Reading a nanobody's interface with a putative aldolase

The starting design is a 122-residue nanobody modelled against a putative 4-hydroxy-4-methyl-2-oxoglutarate aldolase, with its binding loops (CDR1, CDR2 and CDR3) spread over a patch of helices and loops. Every structure and every gain or loss in binding described here comes from computation, and none was checked by experiment.

Target sequence: MSQAITLERLAALDTNTVSDALDFLGLPGATYGLCPLWDCPKIVGRASTIQLGPKTDAKPAVHLISPVIDAVVTDDRVLVIAGGADGISCWGDILANAARVKSVRGSVIDGLSRDIEGSESIGYPVYGRGVTMISARNRVIQIDSGKPVQMAGVTVHEDDYVIADRCGAVFVPAARIEEVLDLGERIAKRQDGMVAAVRSGRSVAEVMHDKEFEAINSK

Starting design: QVQLVESGGGLVQAGGSLRLSCAASGRNVDSYSLAWFRRAPGKEREFVAAIMWNGVKTYYTDSVKGRFTISRDHAKNTVSLQMNSLRPEDTAVYYCAASFGGIRTRPEALSWGQGTRVTVSA

Predicted complex (target, then binder):
């Protein structure tokens, strides 16, 4: 399956359905606490991973996140940023504008962002734990990029699939994406049928115990 | 799935101008990057120009830089190619293309329109 078709299929689902597919497969990937920081559009893409950490005397300062943005050459990237510090931002106006120029799809941050009105004014989607005005300068540095990171307890690898919407962020291992999509599409179809049945007047208790729901569970 | 419908092709004299349009529709159409490709008689389809999903970054093949301009109207879900200073070698069927990734790097993975013919007479 080509990457473009795979991303199209993922975009047709939502975080709820993808999370359900992951549960049925016994896979991690759904997070909590990584929420839209403004009224963000849904984003779908491939992870560009970035590990942040506290500034120490043992590590030289590097430009926060900017080398990863400068290196973007495709139109399917979502920045996946781990290692934010308590109360300290790791995203703001300058980075959001740079990412927009590179057509980055958005950022998902295990951490905080400043300059939310700036990101919103240019339509740049930012998902994270919350907001702060406190700058990363002299406090937080980029440790690495392109390596596995921890996002709200979920391990995310470079090029893993990302979907984020109003319910939060979900990550799908690249090696398992076809399986997750196949199941997610079946789940979505059955959910549509159940909603239609309820809207037509069927008992919700009866609909929830119907064979259609059991078939999803049988794998 | 995105659907693409091209229009605006025709016959034009060398040195003239033509504006192609492509209407894009479907689920999540705003998330697609859009491009124009062309196929001259007896040749392979070749990249002409692309505009990224957010409308900011554009790319052009060298032979059209300075003459062609790609633009996108998100409200109408259309992409346009303004073609100025046309030359006989610009004669081709022009195709609108769309991708959720790899618009410039994976032409085999693109969704395609039906094409619109442009003929540039000497």
């Amino acid at each position: 399956m080509s990457q473009a078709i795979t991303l199209e299929r993922l975009a047709a689902l939502d975080t709820n359905t993808v999370s359900d597919a992951l549960d049925f497969l016994g896979l991690p990937g759904a997070t909590y606490g990584l929420c839209p920081l403004w009224d963000c559009p849904k984003i779908v893409g491939r992870a560009s991973t970035i590990q942040l950490g506290p500034k120490t005397d043992a590590k030289p300062a590097v430009h926060l996140i900017s080398p990863v943005i400068d290196a973007v050459v495709t139109d399917d990237r979502v920045l996946v940023i781990a290692g934010g510090a308590d109360g300290i931002s790791c995203w703001g106006d300058i980075l959001a504008n740079a990412a927009r120029v590179k057509s980055v799809r958005g950022s998902v941050i295990d951490g905080l962002s400043r300059d939310i009105e700036g990101s919103e004014s240019i339509g740049y989607p930012v998902y994270g734990r919350g907001v702060t005005m406190i700058s990363a300068r002299n406090r937080v540095i980029q440790i690495d990029s392109g390596k596995p990171v921890q996002m709200a307890g979920v391990t995310v690898h470079e090029d893993d699939y990302v979907i984020a919407d109003r319910c939060g962020a979900v990550f799908v291992p690249a090696a398992r994406i076809e399986e997750v999509l196949d199941l997610g599409e079946r789940i979505a179809k059955r959910q549509d049928g159940m909603v239609a049945a309820v809207r037509s007047g069927r008992s919700v208790a009866e609909v929830m115990h119907d064979k259609e729901f059991e078939a999803i569970n049988s794998k | 799935q995105v659907q693409l419908v091209e229009s605006g092709g025709g016959l034009v004299q060398a040195g003239g101008s033509l504006r192609l349009s492509c209407a894009a529709s479907g689920r999540n159409v705003d998330s697609y990057s859009l491009a124009w490709f062309r196929r001259a008689p007896g040749k392979e389809r070749e990249f002409v120009a692309a505009i990224m999903w957010n409308g900011v970054k554009t790319y052009y093949t060298d032979s059209v830089k300075g003459r062609f301009t790609i633009s996108r109207d998100h409200a109408k879900n259309t992409v346009s190619l303004q073609m100025n200073s046309l030359r006989p070698e610009d004669t081709a069927v022009y195709y609108c293309a769309a991708s959720f990734g790899g618009i410039r790097t994976r032409p085999e993975a693109l969704s395609w329109g039906q094409g619109t013919r442009v003929t540039v007479s000497a």

Numbering runs sequentially along each chain, not by an antibody scheme, and residues belong to the nanobody unless marked as the target's. CDR1 meets the target's N-terminal helix, where Arg27, Asn28 and Tyr32 form hydrogen bonds, and Phe100 of CDR3 rests on the same helix. CDR2 lies against target Asp75 and the stretch from target Arg100 to Arg105. Each candidate is compared with the parent, the best design so far, and its mutations carry forward only if it improves on that parent.

What happens with histidine in place of Gly101 and tyrosine in place of Ala109?

Prediction: The pair is damaging. Both original CDR3 residues only graze the target, near its Ala4, and the candidate has no reliable binding pose. Added bulk may be responsible, but neither mutation can be blamed alone.

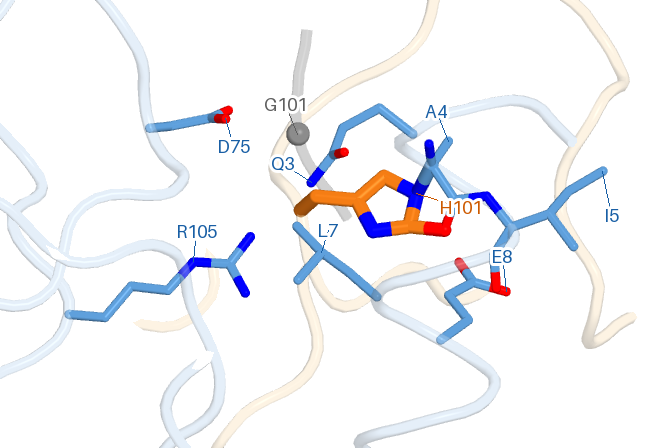
Histidine in place of Gly101 near target Ala4, Asp75 and Arg105, with the old side chain gray, the new one orange and target residues blue. Here and below, any dashes link polar atoms that lie close in one sampled model; the text counts only contacts that most of the models share.

What about asparagine in place of Met52?

Prediction: This is strongly advantageous, and the candidate becomes the parent. Methionine in CDR2 simply rests against target Asp75 and Ser103, whereas asparagine hydrogen-bonds to both, suggesting that a short amide better suits these polar loops. Target Asp75 also gains packing from Trp53 and a salt bridge from Lys57. It loses its bond to the Gly102 backbone, and Val56 loses contact with target Arg100.

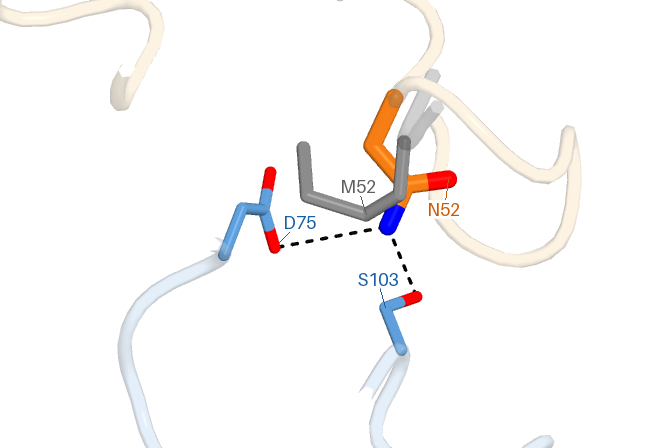
Asparagine in place of Met52, with target Asp75 and Ser103.

How does glutamine fare in place of the new Asn52?

Prediction: It is severely damaging. Asparagine bonds to target Asp75 and Ser103, but with glutamine the nanobody cannot be placed confidently. The amide is the same, so the extra length is the likely problem.

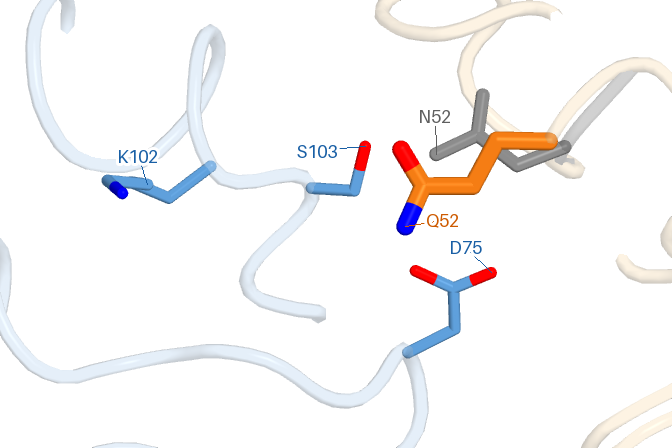
Glutamine in place of Asn52, overlaid on the parent's pose by target Asp75 and Ser103.

What does glycine do in place of Val56?

Prediction: The mutation is strongly damaging. Valine in CDR2 leans on target Val101, and no dependable pose emerges without it. Glycine removes that nonpolar side chain and may also loosen the loop.

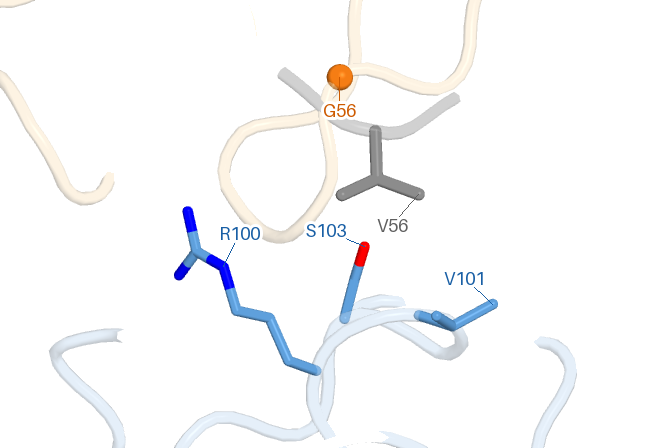
Glycine in place of Val56, overlaid on the parent's pose by target Arg100 and Val101.

And isoleucine in place of Thr105?

Prediction: This is highly damaging. The CDR3 threonine has no lasting contact with the target, yet replacing it leaves the pose uncertain. The contacts do not explain why.

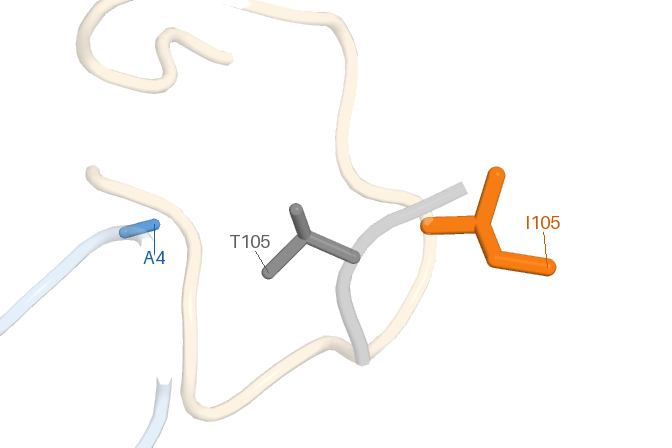
Isoleucine in place of Thr105, overlaid on the parent's pose by target Ala4.

What follows from lysine in place of Arg106?

Prediction: It is advantageous, and Lys106 joins Asn52 in the parent. Neither side chain at this CDR3 position steadily touches the target. New packing appears elsewhere, with Arg27 on target Ala12, Asn28 on target Ala11 and Phe100 on target Val44, so the benefit is probably indirect.

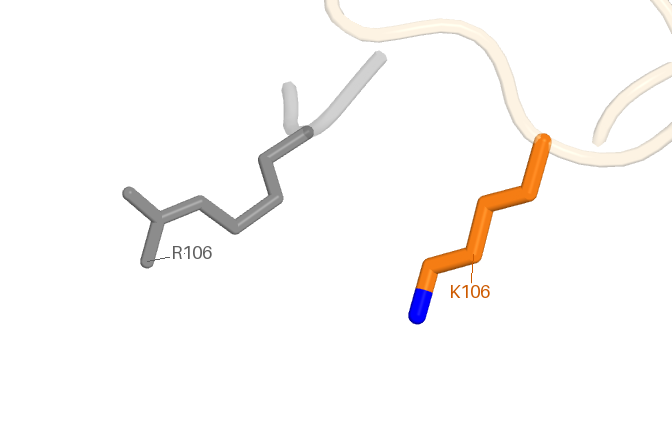
Lysine in place of Arg106, with the old binder overlaid on the new pose and no target residue close enough to draw.

How about threonine in place of Ser31 with aspartate in place of Leu110?

Prediction: Together they are severely damaging. In the parent, the Ser31 backbone bonds to target Arg105, and Leu110 of CDR3 covers target Ala4, Ile5 and Glu8. The candidate finds no convincing pose. A negative charge plausibly fits poorly beside nonpolar residues and a glutamate, though threonine could contribute too.

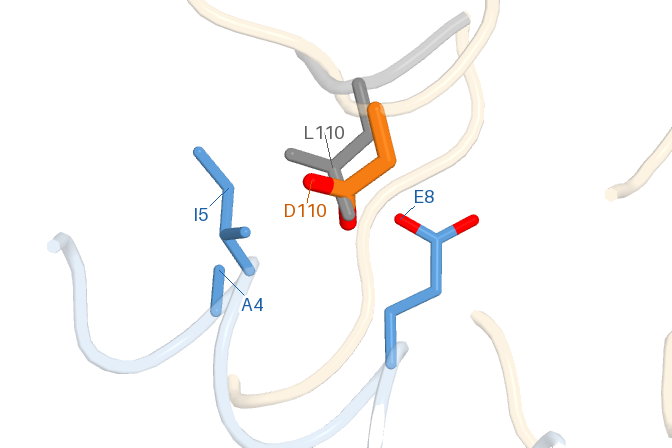
Aspartate in place of Leu110, with target Ala4, Ile5 and Glu8.

What is the effect of tyrosine in place of Asn54?

Prediction: It is strongly damaging. This CDR2 asparagine hydrogen-bonds to target Ser103 and the backbone of target Arg100. Tyrosine instead lies against that arginine and reaches the backbone of target Ile122. Meanwhile Trp53 loses its bond to the target Ser103 backbone and Val56 leaves target Val101, as though the large ring displaces the loop.

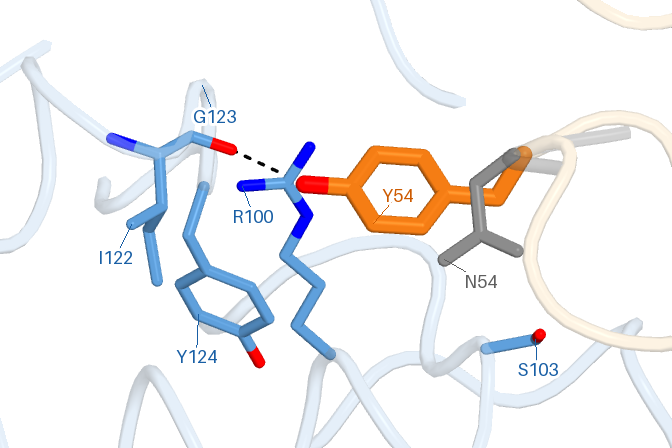
Tyrosine in place of Asn54, with target Arg100, Ser103 and Ile122.

What comes of phenylalanine in place of Arg27 and glutamine in place of Asn28?

Prediction: The combination is highly damaging. The original CDR1 residues bond to the backbone of target Ala12 and Ala11, respectively, and the candidate has no trustworthy pose. Phenylalanine's ring cannot donate such a bond and glutamine may overreach, but their effects are not separated.

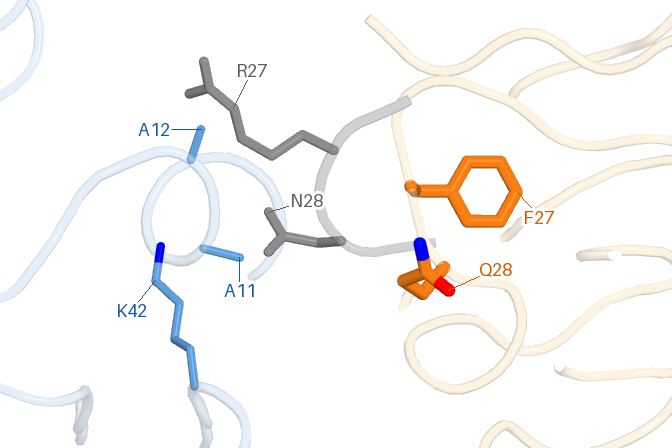
Phenylalanine and glutamine in place of Arg27 and Asn28, overlaid on the parent's pose by target Ala11, Ala12 and Lys42.

What about arginine in place of Asn52 alongside glycine in place of Val56?

Prediction: This pair is severely damaging. In this parent Asn52 bonds to target Ser103 and Val56 touches target Val101, while the candidate's placement is unresolved. The glycine is very damaging by itself, so this says little about arginine.

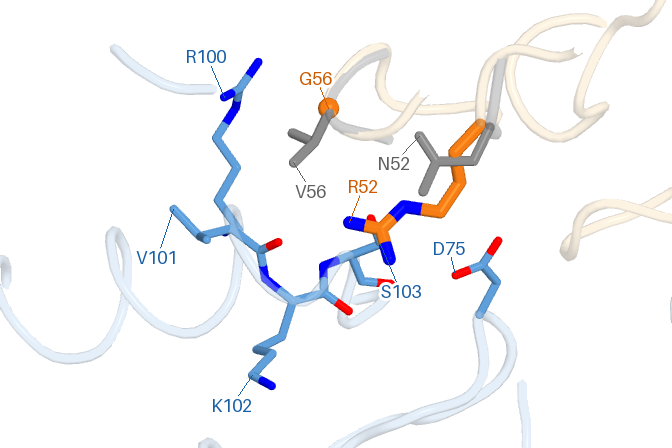
Arginine and glycine in place of Asn52 and Val56, overlaid on the parent's pose by target Asp75, Val101 and Ser103.

How does threonine in place of Ser31 fare with asparagine in place of Ser99?

Prediction: The candidate is strongly damaging to binding. Ser31 bonds through its backbone to target Arg105, Ser99 of CDR3 just brushes target Ala4, and no reliable pose survives their replacement. Threonine at 31 has now appeared in two damaging pairs, which casts suspicion on it without isolating it.

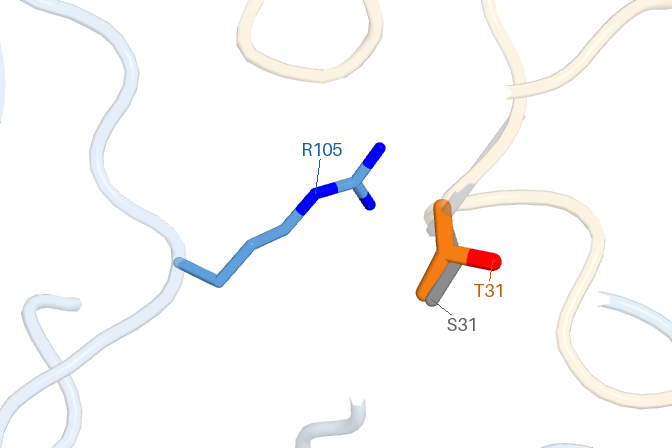
Threonine in place of Ser31, overlaid on the parent's pose by target Arg105.

What does aspartate do in place of Asn54?

Prediction: It is highly damaging. Aspartate keeps the bond to target Ser103 but loses the one to the target Arg100 backbone, probably because it lacks asparagine's donor group. The bonds from Ser31 to target Arg105 and from Trp53 to target Ser103 also go, although Gly102 regains its backbone bond to target Asp75.

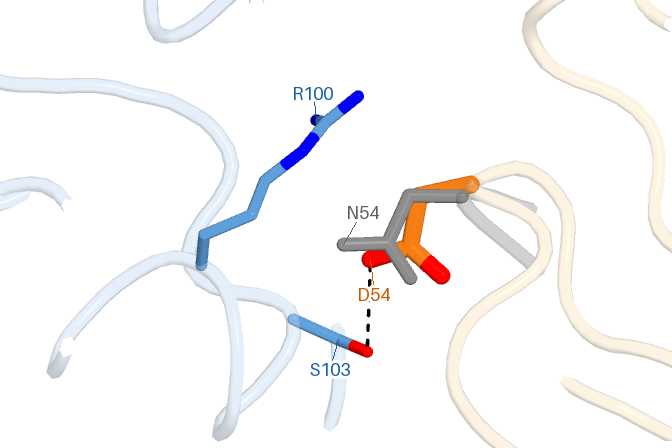
Aspartate in place of Asn54, with target Arg100 and Ser103.

And tyrosine in place of Arg104?

Prediction: This mutation is damaging. Arg104 in CDR3 bonds to the target Val73 backbone in the starting design, but has no stable contact in this parent, and tyrosine makes none. The packing that arrived with Lys106 disappears, hinting at an indirect effect.

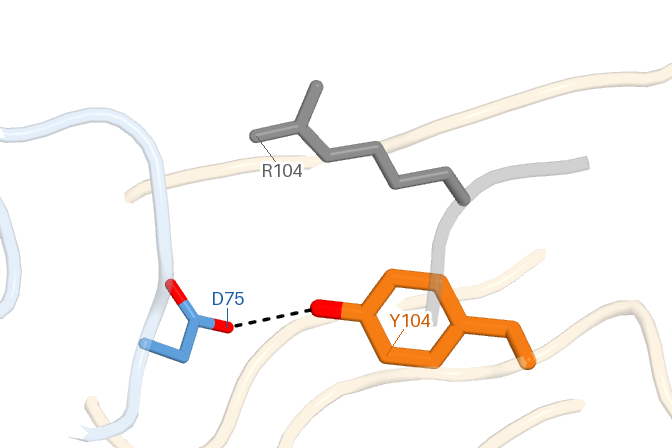
Tyrosine in place of Arg104 near target Asp75, with the old binder overlaid on the new pose.

What happens with histidine in place of Tyr32?

Prediction: The swap is severely damaging. Tyrosine both hydrogen-bonds to target Glu8 and lies against it, while histidine keeps only the bond. The larger ring's coverage of the helix seems to matter.

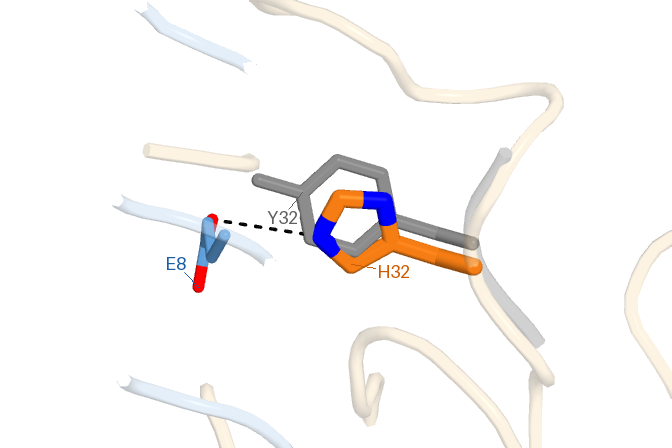
Histidine in place of Tyr32, with target Glu8.

How about alanine in place of Gly102?

Prediction: It is tolerated, with essentially no change, and the parent stays. Either CDR3 residue only skims target Asp75, so the added methyl appears to have room but little to do.

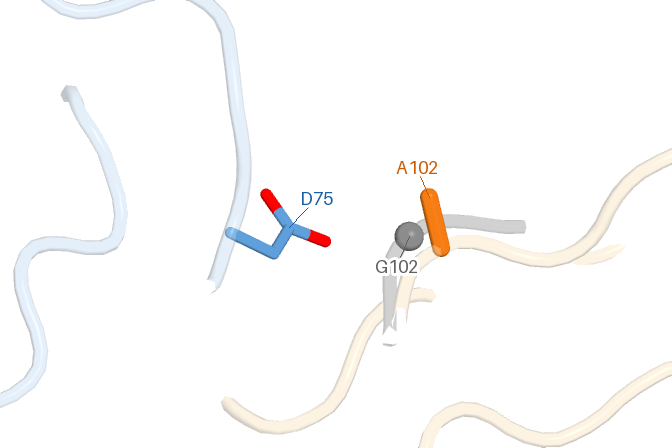
Alanine in place of Gly102, with target Asp75.

What follows from leucine in place of Arg27?

Prediction: This is strongly damaging. Arginine rests on target Ala12 and bonds to its backbone, whereas leucine hardly reaches it. Trp53 also loses its bond to the target Ser103 backbone. Position 27 appears to need both reach and a hydrogen-bond donor.

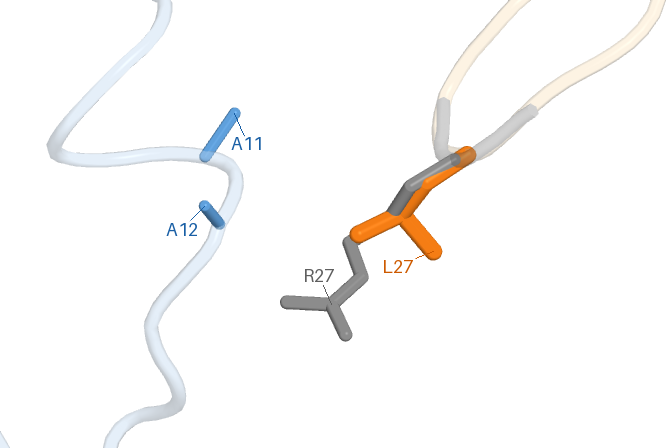
Leucine in place of Arg27, with target Ala11 and Ala12.

What comes of leucine in place of Gly101 and threonine in place of Leu110?

Prediction: The pair is advantageous, and both are kept. Where glycine only grazes target Asp75, leucine nestles against target Gln3, Ala4, Leu7 and Asp76. Threonine at 110 retains contact with target Ile5 but gives up target Ala4 and Glu8, and Phe100 gains a backbone bond to target Arg105. Leucine may fit here better than the earlier, more polar histidine, but neither was tried alone.

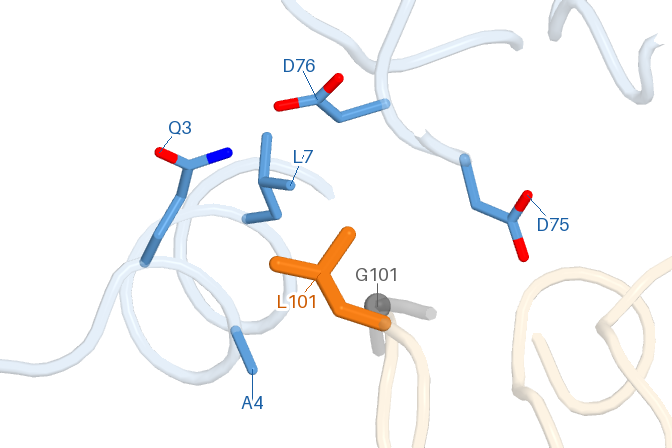
Leucine in place of Gly101, with target Gln3, Ala4, Leu7 and Asp76.

This candidate is the best overall. It carries Asn52, Leu101, Lys106 and Thr110, a set predicted to be strongly advantageous over the start, and its interface is modelled with confidence.

Final design: QVQLVESGGGLVQAGGSLRLSCAASGRNVDSYSLAWFRRAPGKEREFVAAINWNGVKTYYTDSVKGRFTISRDHAKNTVSLQMNSLRPEDTAVYYCAASFLGIRTKPEATSWGQGTRVTVSA

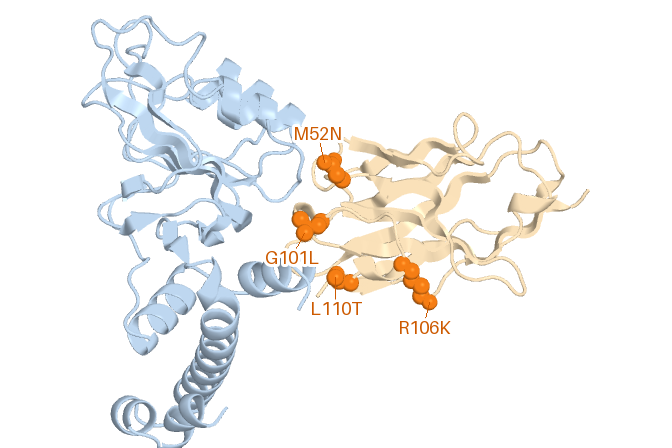
The final complex, with the target pale blue, the binder pale orange and side chains that differ from the start as orange spheres.

Along the target's N-terminal helix, the predictions favor hydrogen-bond donors at nanobody positions 27 and 28, tyrosine at 32 against target Glu8, and nonpolar packing from Phe100 and Leu101, the latter paired with Thr110. Around target Asp75 and Ser103, they favor short amides at 52 and 54, supported by the Trp53 ring, the positive charge of Lys57 and Val56 on target Val101. Away from steady contact, they prefer Arg104, Thr105 and Lys106.

The predictions argue against a longer side chain at 52, a large ring or negative charge at 54, glycine at 56, a nonpolar residue at 27 and a smaller ring at 32. Threonine at 31 and aspartate at 110 also look best avoided, though that evidence comes only from paired mutations.